Substitutions in a nanobody directed at a TusA family sulfurtransferase

The target is a sulfurtransferase TusA family protein from Magnetococcales: MADAFLDITDAVCPMTFVRVKLQLECMSPGSRLTIRLNGGEPLENIPLSLQEEGLRIESLTADGACHRLVVIC

The starting nanobody, numbered sequentially rather than by an antibody scheme, is: QVQLQESGGGLVQAGGSLRLSCAASGGTSSIQIMAWFRQAPGKAREFAAGIVIFNGETDYEDSVKGRFTISRDNAKNTMYLQMNSLKPEDTAVYYCAAAEKYEAGRIYDEDIYDYWGKGTQVTVSS

All structures and outcomes described here are computed predictions, plausible but untested by experiment.

The first round combines E100D+Y102K, and the modelled interaction gets much weaker. In the starting design, binder Tyr102 in CDR3 rests against target Ile57 and Ser59 and shares a backbone hydrogen bond with Leu60, while binder Glu100 only grazes target Leu60, Thr61 and Ala62. The variant cannot be placed reliably on the target. Trading an aromatic ring for a flexible, charged chain is the likelier cause, though the two substitutions are not separated.

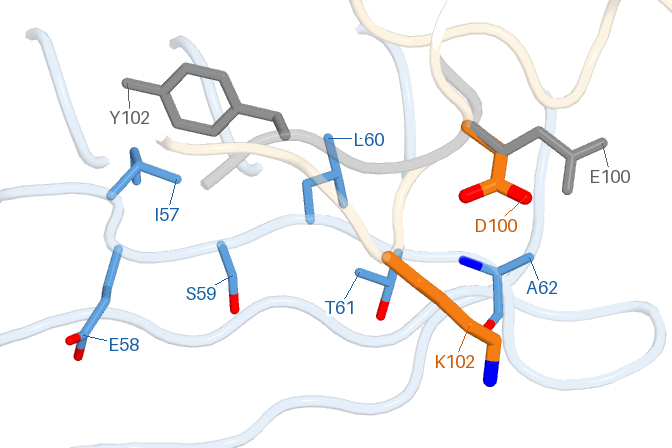
E100D+Y102K overlaid on the earlier pose near target Ile57 to Ala62, with old side chains gray, new ones orange and target residues blue. In every panel, a dashed line is a polar contact in that particular model; the text goes by what most predictions agree on, which may be fewer bonds.

Y102V, made alone on the starting design, is predicted to bind far more weakly. Again no dependable binding mode emerges, so replacing the tyrosine is enough to unsettle the complex. Valine is hydrophobic but short and branched, and probably cannot cover target Ile57 and Ser59 as the ring does.

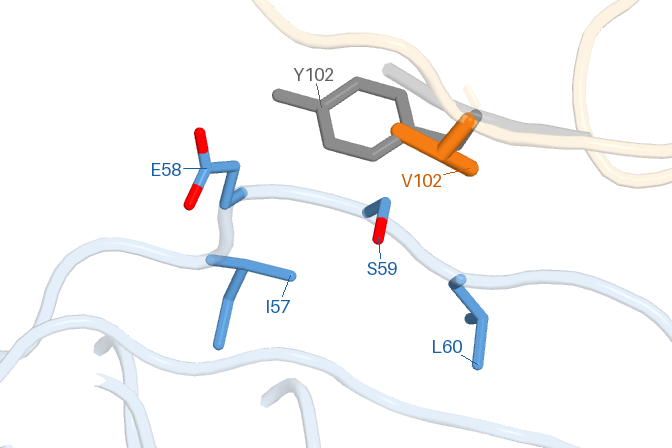
Y102V superimposed on the earlier pose, beside target Ile57, Glu58, Ser59 and Leu60.

The next substitution, A104E, comes out ahead in the prediction and becomes the baseline. Binder Ala104 lies against target Glu58, and their backbones are hydrogen bonded. Glutamate keeps both interactions and reaches target Arg56 to form a salt bridge. This charge pairing appears to outweigh the loss of a hydrogen bond elsewhere, between binder Glu57 and target Gln51.

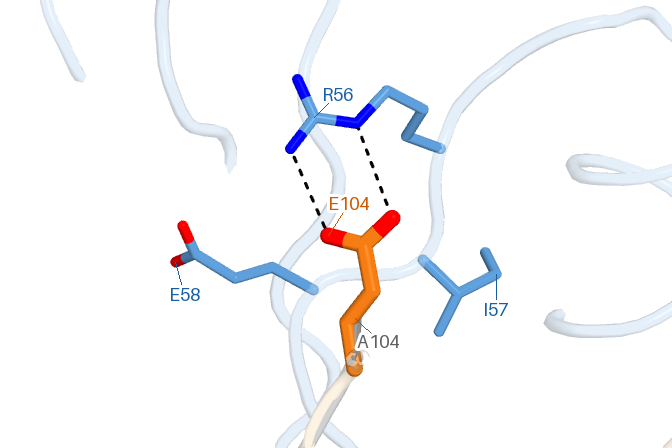
A104E with target Arg56, Ile57 and Glu58.

On this baseline, F54L+Y102R is strongly disfavored by the calculation. Binder Phe54, in CDR2, normally sits on a nonpolar patch formed by target Pro47, Ile57 and Leu60. With both its ring and that of Tyr102 gone, the nanobody has no well-defined position on the target. Either substitution could be responsible.

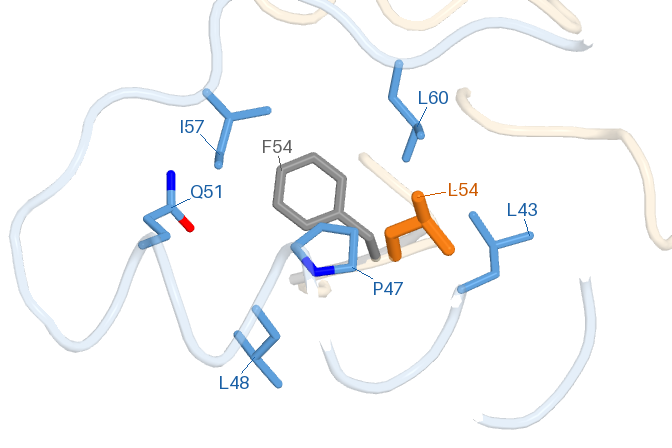
F54L overlaid on the earlier pose, among target residues including Pro47, Ile57 and Leu60.

For Q32L+Y102N, the predicted effect is large and negative. Binder Gln32, in CDR1, touches target Leu60, a neighbor that should suit leucine, but the variant's placement is too uncertain to show whether they meet. The small, polar asparagine probably fails to replace the broad surface of Tyr102.

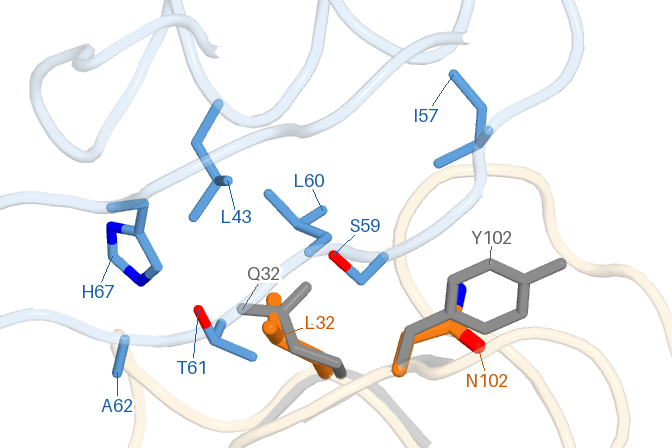
Q32L+Y102N with target Leu43, Ile57, Ser59, Leu60 and His67 among the residues shown.

Y102N+E103T falls far behind the baseline in the prediction. Binder Glu103 has only glancing contact with target Glu58 and Ser59, so it has little direct interaction to lose. No credible complex forms in the model, and the missing tyrosine, shared with the previous round, is the simplest explanation.

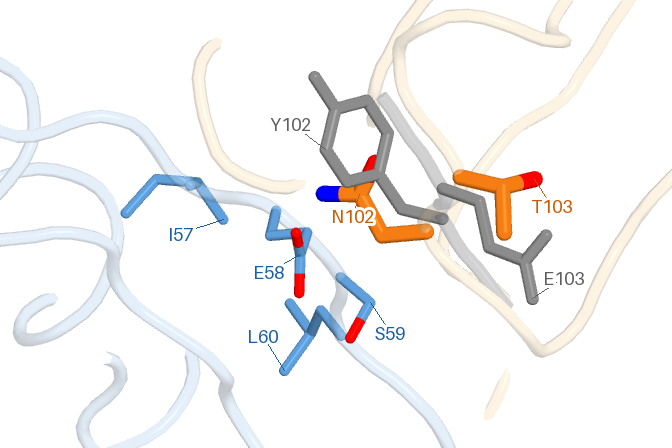
Y102N+E103T placed on the earlier pose, alongside target Ile57 to Leu60.

With Q32V+F54W, the modelled interaction gets much weaker. Binder Val32 retains contact with target Leu60 and adds Leu43. Binder Trp54 keeps the phenylalanine's partners, spreads onto target Glu44, Leu48 and Gln51, and hydrogen bonds to Gln51, while binder Glu104 settles against target Arg56. These added contacts do not explain the result. The bulky indole may fit with some strain, but its effect cannot be separated from that of the valine.

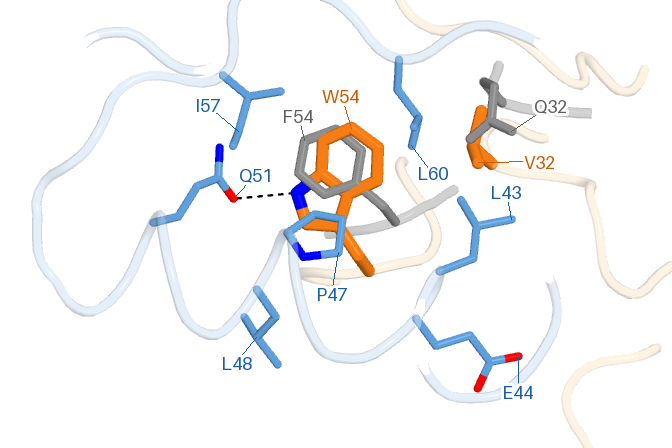
Q32V+F54W with target Leu43, Glu44, Pro47, Leu48, Gln51, Ile57 and Leu60.

The S30G+F54L variant is predicted to bind far more weakly. It finds no reliable orientation even though Tyr102 is intact. Binder Ser30 merely brushes target His67, which suggests that the greater loss is the flat ring of Phe54 over target Pro47, Ile57 and Leu60. Glycine could also contribute by loosening CDR1.

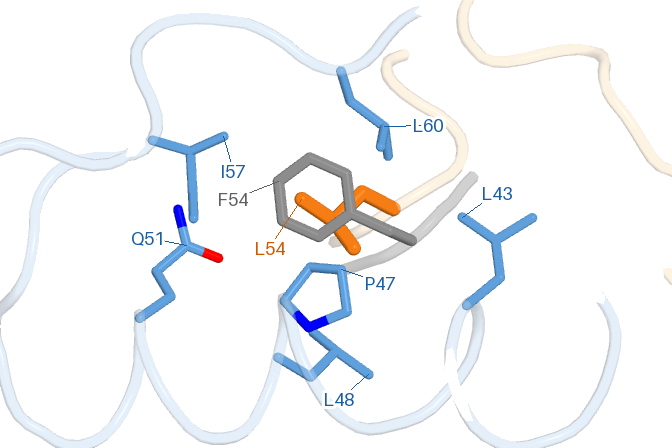
F54L with target Leu43, Pro47, Leu48, Gln51, Ile57 and Leu60.

F54Y on its own is disfavored by the calculation, though less severely. Binder Tyr54 preserves the old contacts, adds target Leu48 and Gln51, and forms a hydrogen bond with Gln51; binder Tyr102 also gains packing against target Leu60. The contacts alone give no reason for a decline. One possibility is that stripping water from the hydroxyl beside a largely nonpolar patch costs more than the new bond returns.

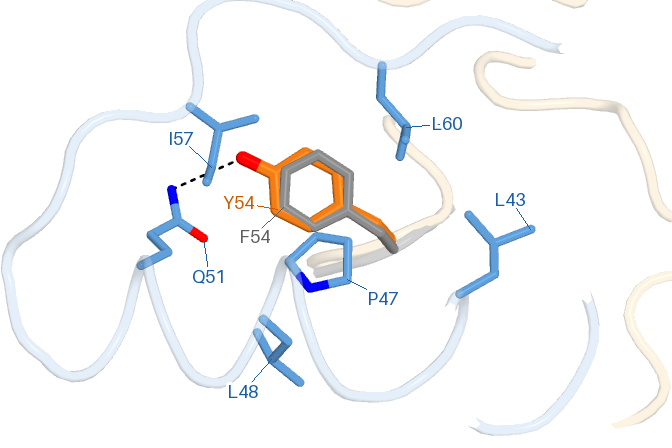
F54Y near target Pro47, Leu48, Gln51, Ile57 and Leu60.

S29T+Q32H has a positive predicted effect, and both substitutions join A104E in the baseline. Where Gln32 leaned only on target Leu60, His32 nestles among Leu43, Leu60, Thr61 and His67 and hydrogen bonds to His67. An imidazole suits this mixed site because it offers both a flat face and polar nitrogens. Elsewhere, binder Glu100 gains a backbone hydrogen bond with target Ala62, and binder Phe54 and Tyr102 reach target Gln51 and Leu60, respectively. Thr29 stays as peripheral as the serine was, so His32 is the probable contributor, although it is not tested alone.

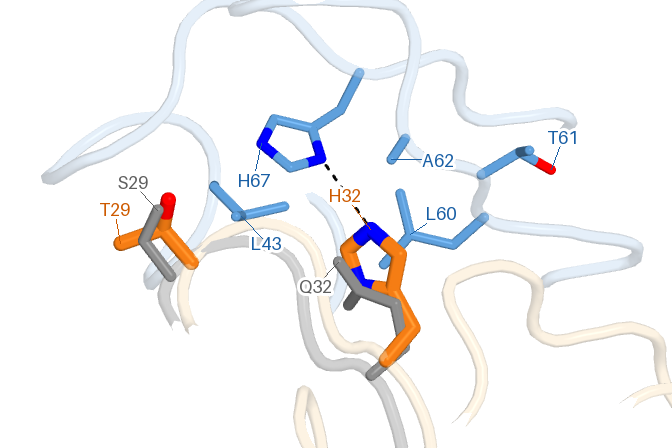
S29T+Q32H with target Leu43, Leu60, Thr61, Ala62 and His67.

In the next round, S30T+Y102D comes out far behind in the prediction. Binder Ser30 lies at the fringe, near target Ala62 and His67, whereas Tyr102 now covers target Ile57, Ser59 and Leu60. The model gives the variant no trustworthy position. Aspartate would remove the ring and put a negative charge against partly nonpolar surface near target Glu58, which plausibly accounts for the loss.

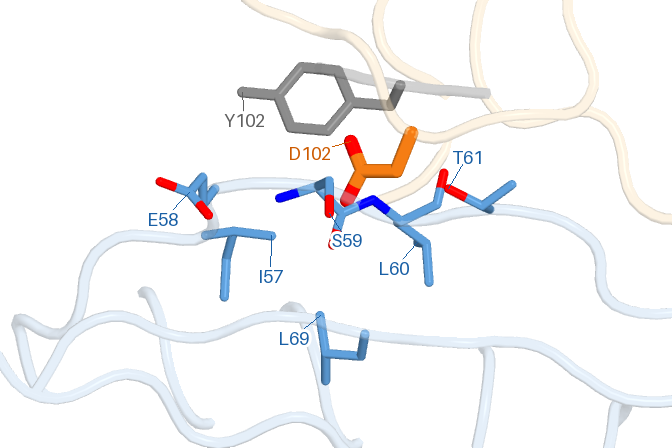
Y102D superimposed on the earlier pose, with target Ile57 to Thr61 and Leu69.

Y108G+I112L is favored by the calculation and is carried forward. Neither CDR3 position makes lasting contact with the target, before or after substitution, so the contacts offer no explanation. An indirect effect on the shape of the loop is possible.

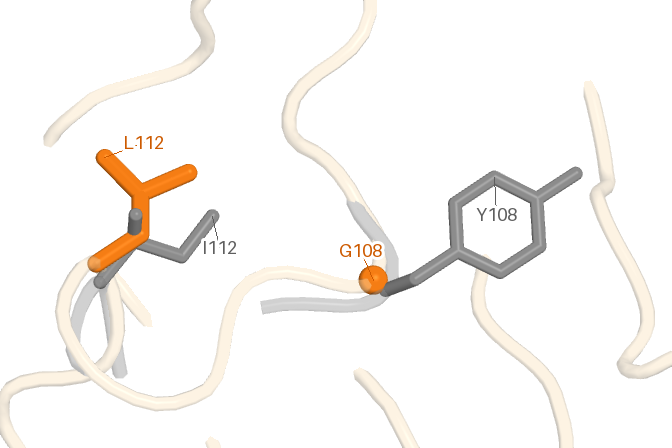
Y108G+I112L, with no target residue close enough to be drawn.

D109E leaves the modelled interaction essentially unchanged, and the baseline keeps Asp109. The substitution lengthens the side chain while preserving its charge, and neither residue steadily engages the target.

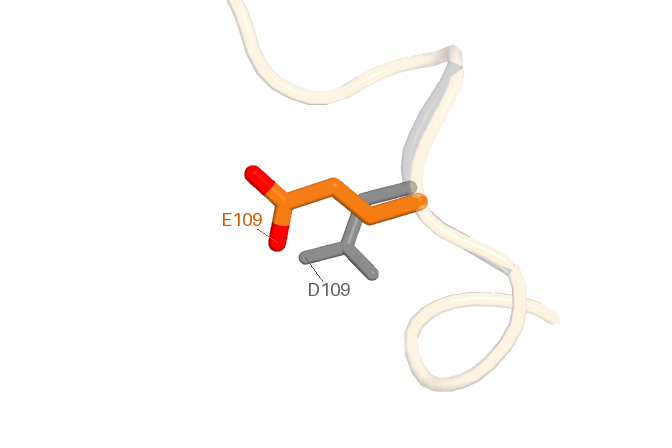
D109E, with no target residue near enough to appear.

With V52I+K101H, the nanobody is predicted to bind more tightly, and the pair enters the baseline. Binder Lys101 simply rests on target Thr61; His101 keeps that contact and adds a hydrogen bond to it. A compact polar ring may be a better partner for threonine than a long, mobile lysine. Binder position 52 has no persistent target contact as either valine or isoleucine, but an indirect contribution cannot be excluded.

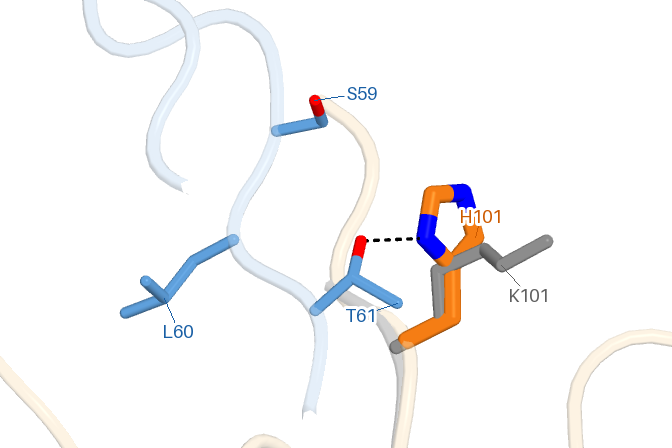
K101H with target Ser59, Leu60 and Thr61.

H32F+F54W makes the modelled interaction much weaker. Binder Phe32 touches the same residues as the histidine but cannot hydrogen bond to target His67. Binder Trp54 forms a hydrogen bond with target Gln51, yet lacks the packing on Leu48 and Gln51 that Phe54 has in this baseline. CDR3 is affected too: Glu100 loses its backbone bond and packing with target Ala62, and Tyr102 trades packing on target Leu60 for Ile57. The larger rings together may push the nanobody out of its close fit along the target strand.

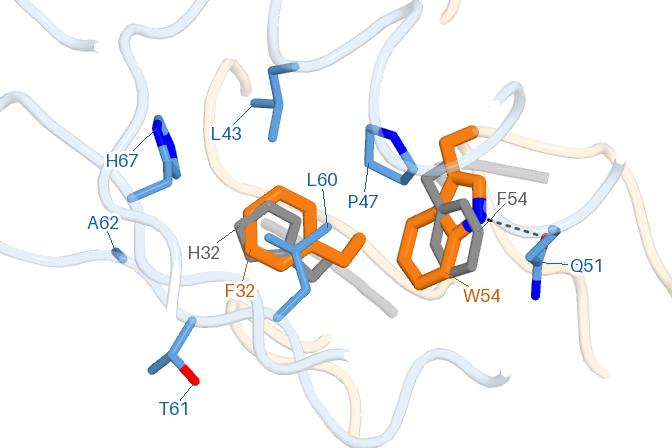
H32F+F54W with target Leu43, Pro47, Gln51, Leu60, Thr61, Ala62 and His67.

H32M+Y102H comes out behind in the prediction and is not kept. Binder Met32 still touches target Leu60 and His67 but gives up Leu43, Thr61 and the hydrogen bond. Binder His102 retains the backbone bond to target Leu60 without the tyrosine's packing on Ser59 and Leu60. Unlike the other Tyr102 variants, this one keeps a defined binding mode, perhaps because histidine is aromatic or because the rest of the interface has changed since those rounds.

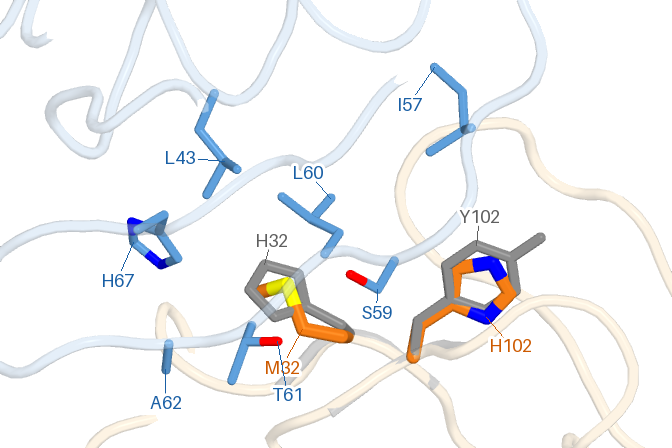
H32M+Y102H near target Leu43, Ser59, Leu60, Thr61 and His67.

The best design overall carries S29T+Q32H+V52I+K101H+A104E+Y108G+I112L. It is predicted to bind far more tightly than the starting nanobody, and its interface is modelled with confidence.

Its sequence is: QVQLQESGGGLVQAGGSLRLSCAASGGTTSIHIMAWFRQAPGKAREFAAGIIIFNGETDYEDSVKGRFTISRDNAKNTMYLQMNSLKPEDTAVYYCAAAEHYEEGRIGDEDLYDYWGKGTQVTVSS

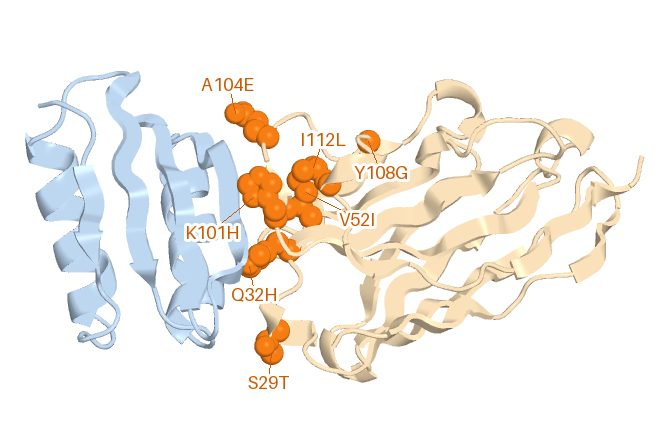
The whole final complex, with the target pale blue, the binder pale orange and side chains that differ from the start as orange spheres.

The predictions favor a binder whose CDR3 runs along the target's strand, with backbone hydrogen bonds from binder Glu100, Tyr102 and Glu104 to target Ala62, Leu60 and Glu58, respectively. Along this stretch they favor tyrosine at 102 to cover target Ser59 and Leu60, and glutamate at 104 to pair with target Arg56. Histidines that both pack and hydrogen bond appear to suit binder position 101, facing target Thr61, and position 32, facing target His67, though each arrives with a second substitution. In CDR2, phenylalanine is the preferred residue at 54 for the patch around target Pro47, Leu48, Ile57 and Leu60, while binder Asn55 supplies a hydrogen bond to target Gln51.

The calculation disfavors every variant that replaces Tyr102, most sharply those with a nonaromatic residue there. It also disfavors those with leucine, tyrosine or tryptophan at 54, and the pairs that exchange His32 for a nonpolar residue. Extra bulk or an extra hydrogen bond at position 54 is best avoided, since a wider set of contacts there does not bring stronger predicted binding.